Q: How does a binder grip a helical surface where tyrosines and isoleucines lie among acidic side chains and arginines? It must cover the greasy parts while accommodating the charges around them. The target is the UPF0262 protein ELI_10965 from Erythrobacter litoralis.

Target sequence: MAQHRISHISLDENTILWRNADIEQERRVAIYDLIEENTFKPVRSNAAGHTGPYRLHLSVQDGRLAMDIRDRDDEELEMLILGLARFRRPIREYFAICDSYYQAIRKATPSEIETIDMARRGVHNHAAELLIERLEGKVETDFPTARRLFTLICVLHIKG

Starting minibinder, 76 residues: SKEEEERIFDKYRRQLFHLFMQYDRMSLEELAESLEKVLEDAEKELPPELFAIIRNAANLLLAVGRKRDEEDAAAQ

In silico complex, binder last:
């Protein structure tokens, strides 16, 4: 039976810098949420006969996310490079909205929180659509998976 | 001290921030349980004025979660 999903994610500690325990926890939660339920079918690997599940090793370098896609035995299947240039603004907007929420906690009204949440969901959904577009022809996936992958990309860019 | 109170307040602000970032992936029941735990812990460590701020923010996040559920139900 085909299991076109991600089963495990590891982060390259040489290119994805550890900042503190809070950031590490954010990353672990994002990874856990993605792994728990997702659709991830690498096109080239599937054409070569692989049916999943897949293990990913992630690294970030020069504005690119490198996804080293591996089989269940941790053998390399393919390397997928995702350029993050088109995500610079979505990532920046995501953090600006998070900062707005963080600041708003002390003084927020109900309407302010609702506005901040609507903005966050809008950025998140737009970025997920962009991610599906960028993965077209490379990875077959769905919208919920793309949203969670965007969240993971964001937490990999937390600077502290 | 005031500095220690701000450090503790920031701890709970970060916990609420964390929940804000992931509530979309939680059931309303899971969100409510997580927020209840935050409030139980915060009440023990924060002076009433700072606890009231955390409680207000938690209640607002729960309201956002309820609205999401109402929207999801309407879309079916």
């Amino acid at each position: 039976m085909a299991q076109h999903r991600i089963s495990h994610i590891s982060l390259d500690e040489n290119t994805i810098l550890w900042r503190n325990a809070d950031i590490e926890q954010e990353r672990r939660v994002a990874i856990y949420d993605l792994i728990e339920e997702n659709t991830f079918k690498p096109v080239r690997s599937n054409a070569a006969g692989h049916t999943g599940p897949y293990r990913l090793h992630l690294s970030v370098q020069d504005g690119r996310l490198a996804m080293d896609i591996r089989d269940r035995d941790d053998e390399e299947l393919e390397m997928l490079i995702l350029g993050l240039a088109r995500f610079r603004r979505p990532i920046r907007e995501y953090f600006a909205i998070c900062d707005s929420y963080y600041q708003a906690i002390r003084k927020a009204t109900p309407s302010e929180i609702e506005t901040i949440d609507m903005a966050r969901r809008g950025v998140h959904n737009h970025a997920a659509e962009l991610l599906i577009e960028r993965l077209e022809g490379k990875v077959e996936t769905d919208f919920p998976t793309a949203r969670r992958l965007f969240t993971l990309i964001c937490v990999l860019h937390i600077k502290g | 001290s005031k500095e220690e109170e701000e450090r503790i307040f920031d701890k709970y602000r970060r916990q609420l921030f964390h929940l804000f970032m992931q509530y979309d992936r939680m059931s309303l029941e899971e969100l409510a349980e997580s927020l209840e735990k935050v409030l139980e812990d915060a009440e023990k460590e924060l002076p009433p004025e700072l606890f009231a701020i955390i409680r207000n923010a938690a209640n607002l996040l729960l309201a956002v979660g309820r609205k999401r559920d109402e929207e999801d139900a309407a879309a079916q």

A: All structures and binding outcomes here are computed predictions, with nothing measured experimentally. The binder's first helix lays F17, F20 and M21 against a patch including target Y94, C98, Y101 and Y102. Its third helix brings I53, A57, L60 and V64 to the region around target I105 and I113, and salt bridges line the edges. This design is the reference until a mutant outperforms it and takes over.

Q: What does L60F do in the binder's third helix?

A: The mutant underperforms in silico. Phenylalanine meets the same target residues as leucine, A108, P110 and I113, so the larger ring finds no new partner and may fit less comfortably. Elsewhere, binder R25 loses its salt bridge to target D33.

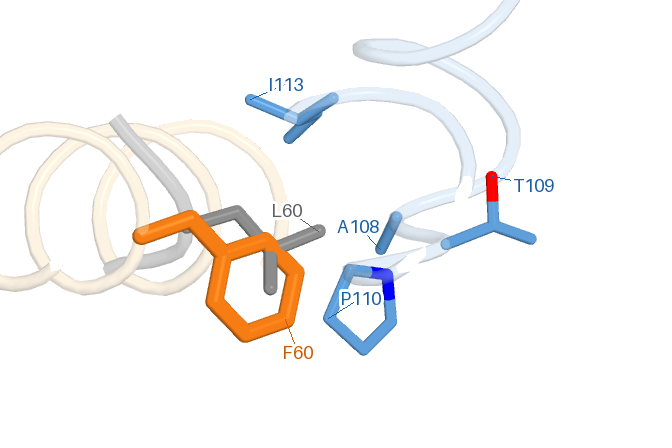
L60F beside target A108, P110 and I113, with the old side chain gray, the new one orange and target residues blue. Each close-up shows one of several predicted models, with close polar atoms joined by dashes; some don't hold up in repeat predictions, and the text doesn't count them.

Q: How about V64N, a turn further along?

A: Predicted binding is about the same. Valine rests against target I113 and D117, while asparagine leaves I113 and hydrogen-bonds to D117. The polar gain may offset the nonpolar loss.

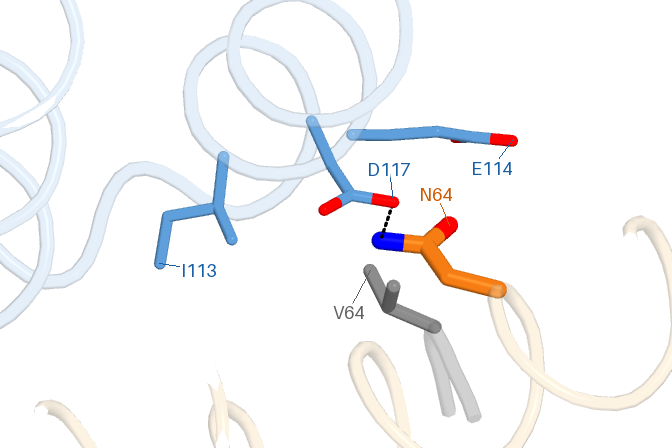
V64N with target I113, E114 and D117.

Q: And V64I at the same position?

A: It comes out level with the reference in silico. Isoleucine keeps target I113 and touches E114 in place of D117, apparently an even exchange. Valine stays.

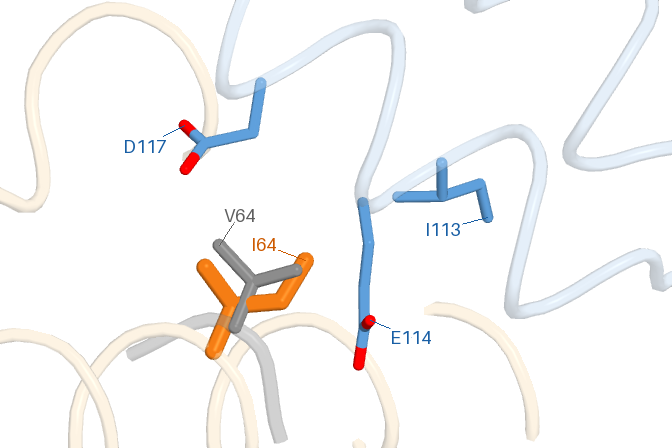
V64I with target I113, E114 and D117.

Q: What happens with H18N in the first helix?

A: Expected binding hardly moves. Histidine hydrogen-bonds to target E26, whereas the shorter asparagine only grazes E26 and Y94, suggesting that this bond contributes little.

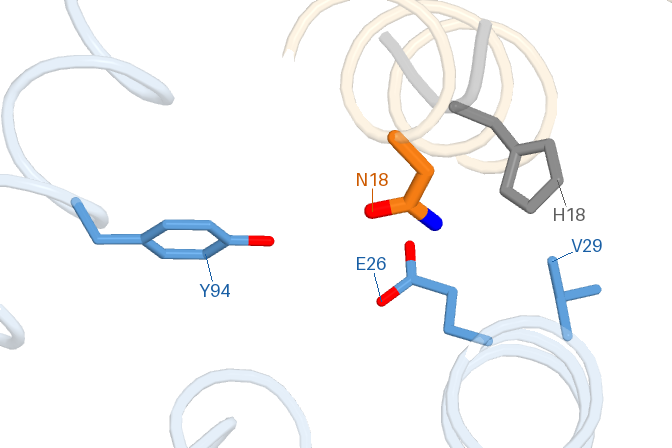
H18N near target E26, V29 and Y94.

Q: How does R13K/R25F fare?

A: It outperforms the reference in silico and replaces it. Binder K13, like the arginine before it, lies against target Y102 and I105, near the positive R106. Binder R25 touches target R148 and forms a salt bridge with D33; F25 gives up that bridge and lies along target P144, R147 and R148. An aromatic ring can suit proline and the flat faces of arginines, but with both mutations arriving together, neither can take the credit.

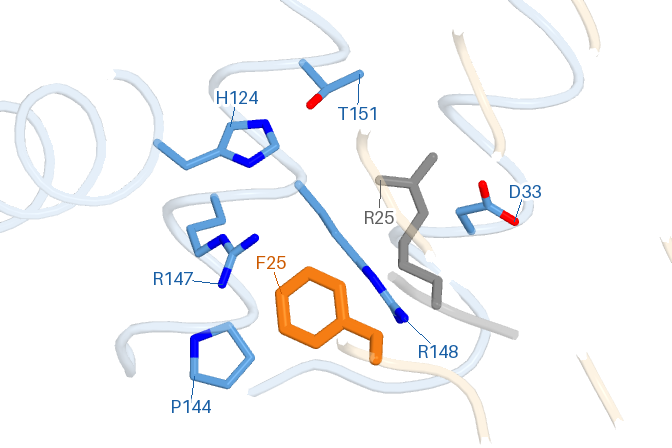
R25F among target D33, P144, R147 and R148.

Q: On that background, what does D72N do?

A: It makes no appreciable predicted difference. Neither aspartate nor asparagine holds a lasting contact with the target, so this charge seems unimportant to the interface.

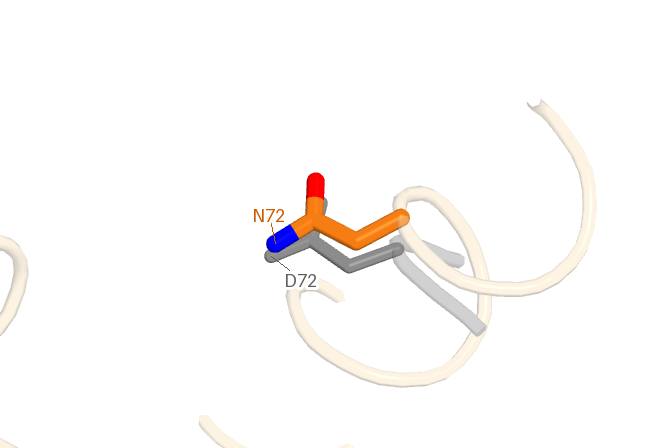
D72N, with no target residue near enough to be drawn.

Q: What about M21I?

A: The mutant is expected to bind about as well as the reference. Branched isoleucine reaches target Y94, R120 and H124 just as flexible methionine does, so either nonpolar shape appears acceptable. Methionine is retained.

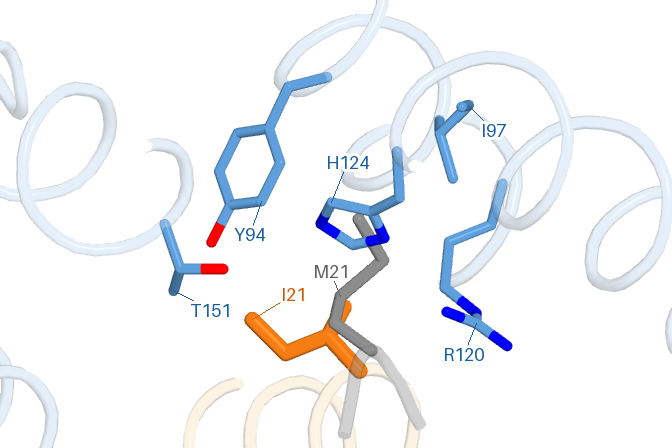
M21I with target Y94, R120 and H124.

Q: What does V64N do alongside R13K/R25F?

A: It probably underperforms in silico, though the call is uncertain. Valine here only brushes target I113 and D117, and asparagine again hydrogen-bonds to D117. However, the binder shifts on the target, and its R14 loses salt bridges to target D22 and E26. That rearrangement may cost more than the new bond returns.

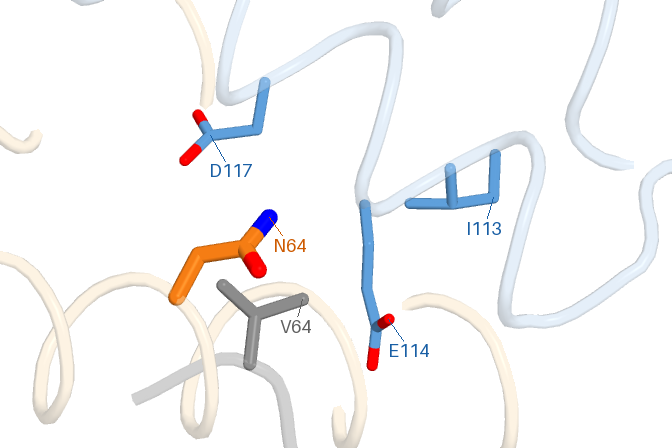
V64N beside target I113, E114 and D117.

Q: How does Q22R compare?

A: It is expected to be a stronger binder and becomes the reference. Glutamine hydrogen-bonds to target T151; arginine instead leans on V29 and forms a salt bridge with D33. That target aspartate lost its partner when binder R25 became phenylalanine, so supplying a positive charge from another position plausibly explains the gain.

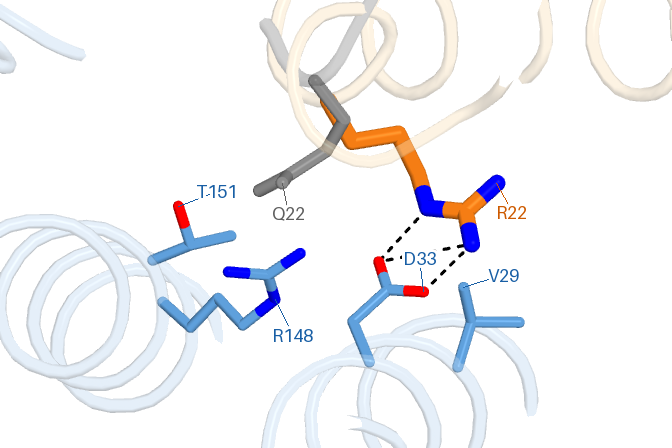
Q22R with target V29, D33 and T151.

Q: What comes of F17V?

A: This mutant outperforms the reference by a large margin in silico. Phenylalanine contacts target Y94, C98, Y101 and Y102, and valine keeps all but Y94. No new contact accounts for the gain. One possibility is that the ring crowds this tyrosine-lined patch, while a compact side chain lets the helix settle. The reference now carries R13K/F17V/Q22R/R25F.

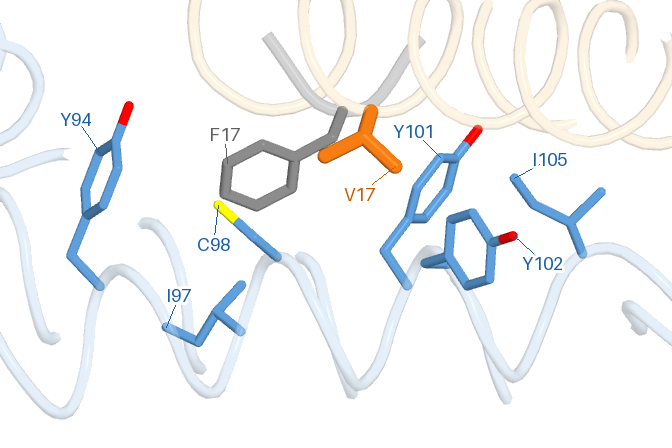
F17V among target Y94, C98, Y101 and Y102.

Q: And L60I?

A: Predicted binding is essentially unchanged, so leucine stays. Both isomers cover target A108, T109, P110 and I113. Taken with L60F, this suggests that the target's loop and adjoining helix suit a medium aliphatic side chain better than a ring.

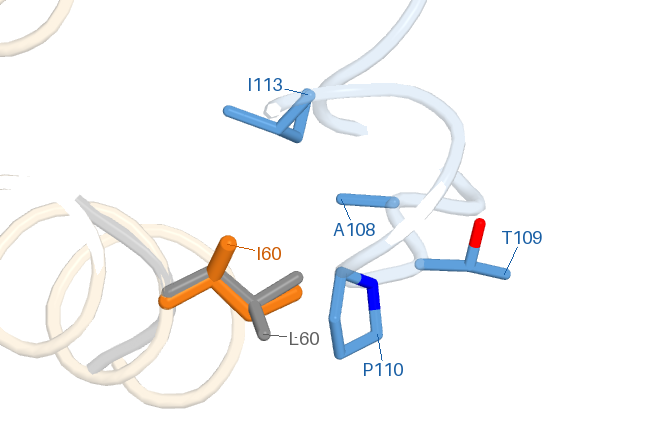
L60I beside target A108, T109, P110 and I113.

Q: What if F25R restores the original arginine?

A: The two designs are on a par in silico. Phenylalanine touches target D33, R147, R148 and T151; arginine drops R147 and adds a salt bridge to D33. The ring is therefore dispensable here, although it stays in the reference. This hints that R13K mattered in the earlier pair, but the background has changed too much to be sure.

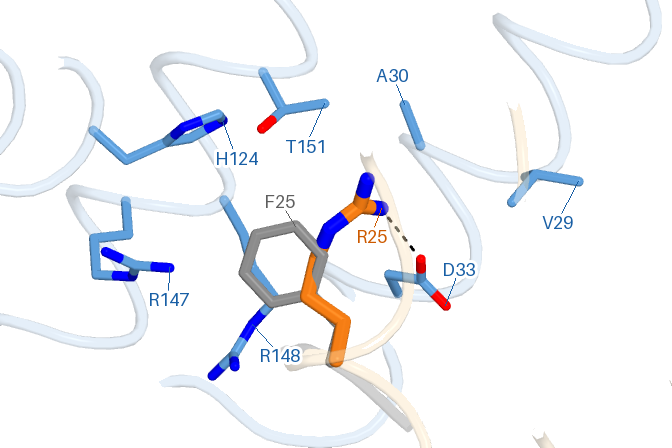
F25R with target D33, R147, R148 and T151.

Q: What is the effect of F20W?

A: A weaker binder is expected. Phenylalanine sits against target Y101, I116, D117 and R120. Tryptophan keeps these, reaches I97 and C98, and hydrogen-bonds to D117. Meanwhile binder V17 loses target C98, and binder M21 loses target I97 and R120. The larger ring seems to win its contacts at its neighbours' expense.

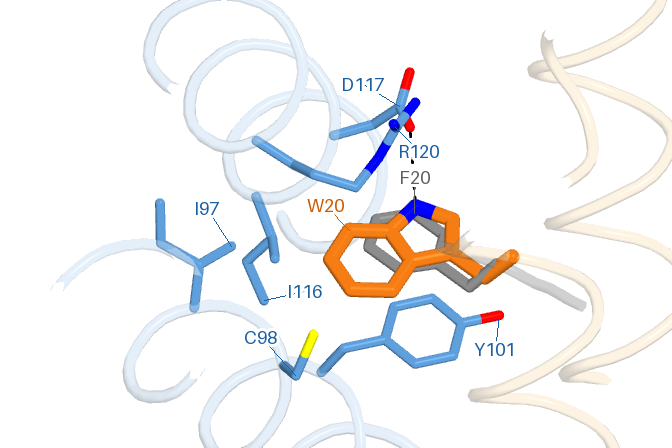
F20W among target I97, C98, Y101, I116, D117 and R120.

Q: How does H18I turn out?

A: It roughly matches the reference in silico. Histidine now touches target E26 and V29, and isoleucine keeps only E26. As asparagine also makes little difference, the position appears tolerant of both polar and nonpolar side chains.

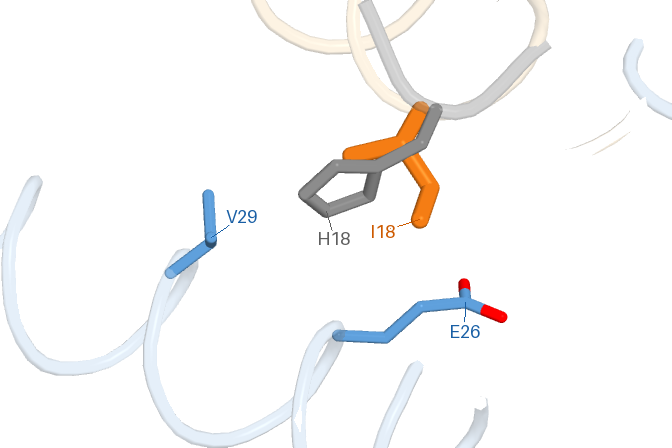
H18I near target E26 and V29.

Q: What about L16W/F25S?

A: The pair underperforms in silico. Binder L16 touches target I105, and tryptophan extends to Y101 and I113 as well, while binder F20 loses target I116 and R120. Serine keeps target D33 but gives up the phenylalanine's contacts with R147, R148 and T151. Crowding near binder F20, lost coverage at position 25, or both could be responsible.

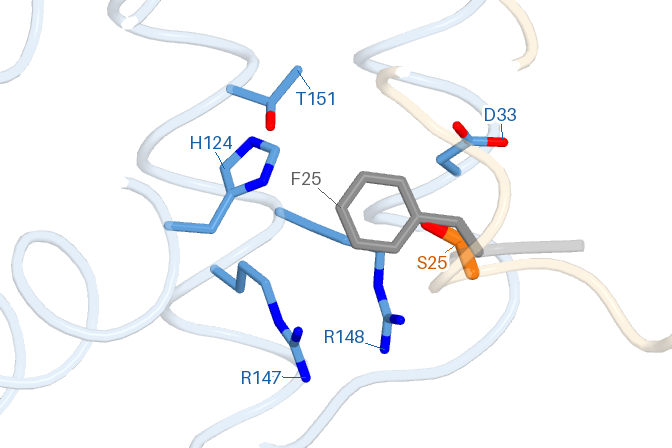
F25S with target D33, R147, R148 and T151.

Q: And K13W/M21L?

A: This is expected to be a far weaker binder. In the reference, binder K13 hydrogen-bonds to target Y102 and lies against I105, while binder M21 covers target Y94, I97, C98 and R120. The mutant cannot be placed reliably on the target, so its contacts are unknown and neither mutation can be singled out.

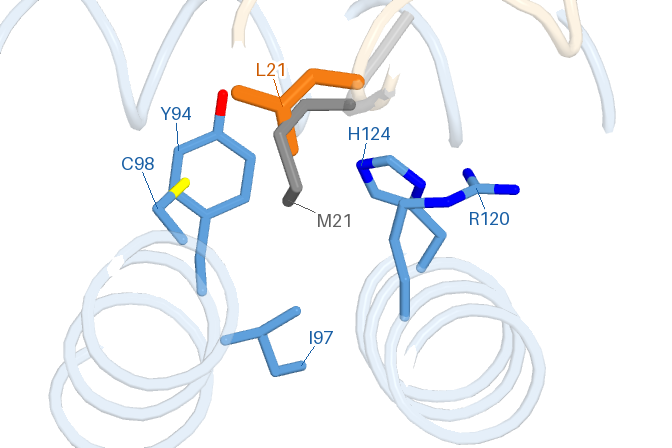
M21L with target Y94, I97, C98 and R120.

Q: What does K13F do on its own?

A: It underperforms heavily in silico. Phenylalanine touches target Y102, I105 and R106 and removes the closeness of like charges, but it cannot make lysine's hydrogen bond to Y102. Binder F9 also loses target R106, and binder I53 loses target I105. The position seems to need a slender, flexible side chain with a polar tip, as lysine and arginine have. That would fit the K13W/M21L result too, without clearing M21L.

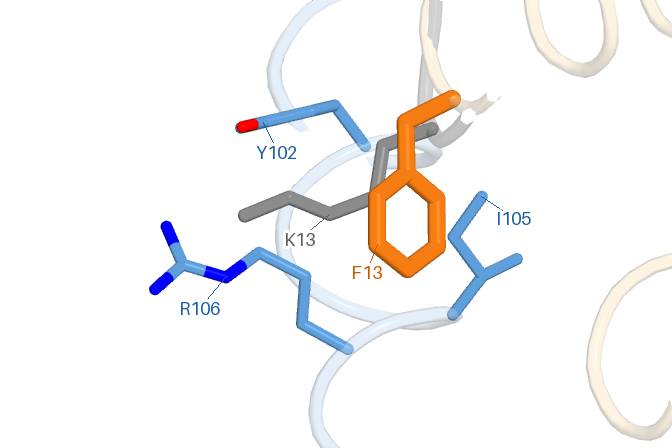
K13F beside target Y102, I105 and R106.

Q: How does D10E/F25R fare?

A: Expected binding stays about where it is. Binder D10 hydrogen-bonds to target Y102, which the longer glutamate only skims. Arginine at position 25 again trades contact with target R147 for a salt bridge to D33. Since F25R alone is neutral, the aspartate's hydrogen bond appears to matter little.

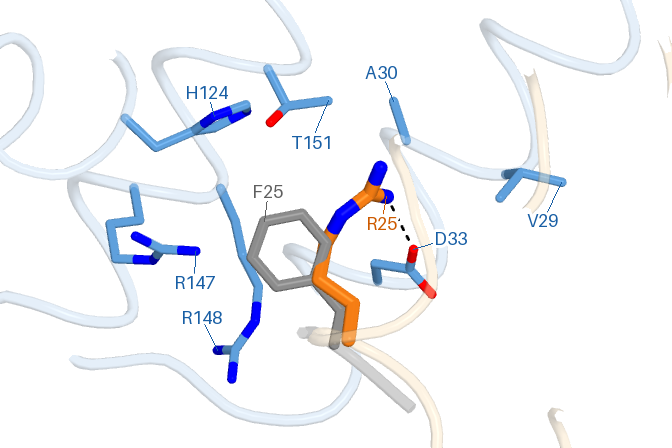
F25R among target D33, R147, R148 and T151.

Q: Which design is best overall?

A: It is the reference carrying R13K/F17V/Q22R/R25F, which far outperforms the starting design in silico and has a confidently predicted interface.

Final sequence: SKEEEERIFDKYKRQLVHLFMRYDFMSLEELAESLEKVLEDAEKELPPELFAIIRNAANLLLAVGRKRDEEDAAAQ

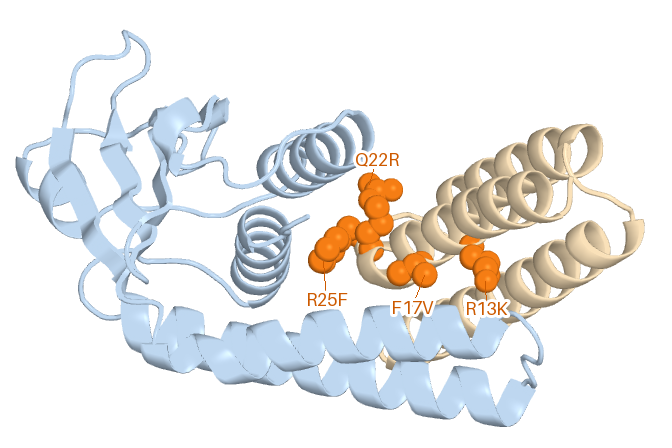
The whole final complex, with the target pale blue, the binder pale orange and side chains that differ from the start as orange spheres.

Q: So what does this target want from a binder?

A: The predictions favor a nonpolar core of carefully limited size. On the binder, that means compact valine at 17 against target C98, Y101 and Y102, phenylalanine at 20 against target Y101 and I116, and methionine or isoleucine at 21 near target Y94. Leucine or isoleucine at binder position 60 covers the region around target P110.

Around that core, they favor lysine at binder position 13 beside target Y102, and arginine at 22 to pair with target D33. Either phenylalanine or arginine serves at binder position 25, both being long enough to reach target R148. Binder E6, D24 and E71 form salt bridges with target arginines, though no mutant tests their worth. Binder positions 18 and 72 look permissive, and 64 accepts valine or isoleucine.

The predictions argue against aromatic rings at binder positions 13, 17 and 60, tryptophan at 20, the L16W/F25S combination and, less certainly, asparagine at 64. On this surface, a side chain that adds contacts can still lower predicted binding, apparently by disturbing those its neighbours already make.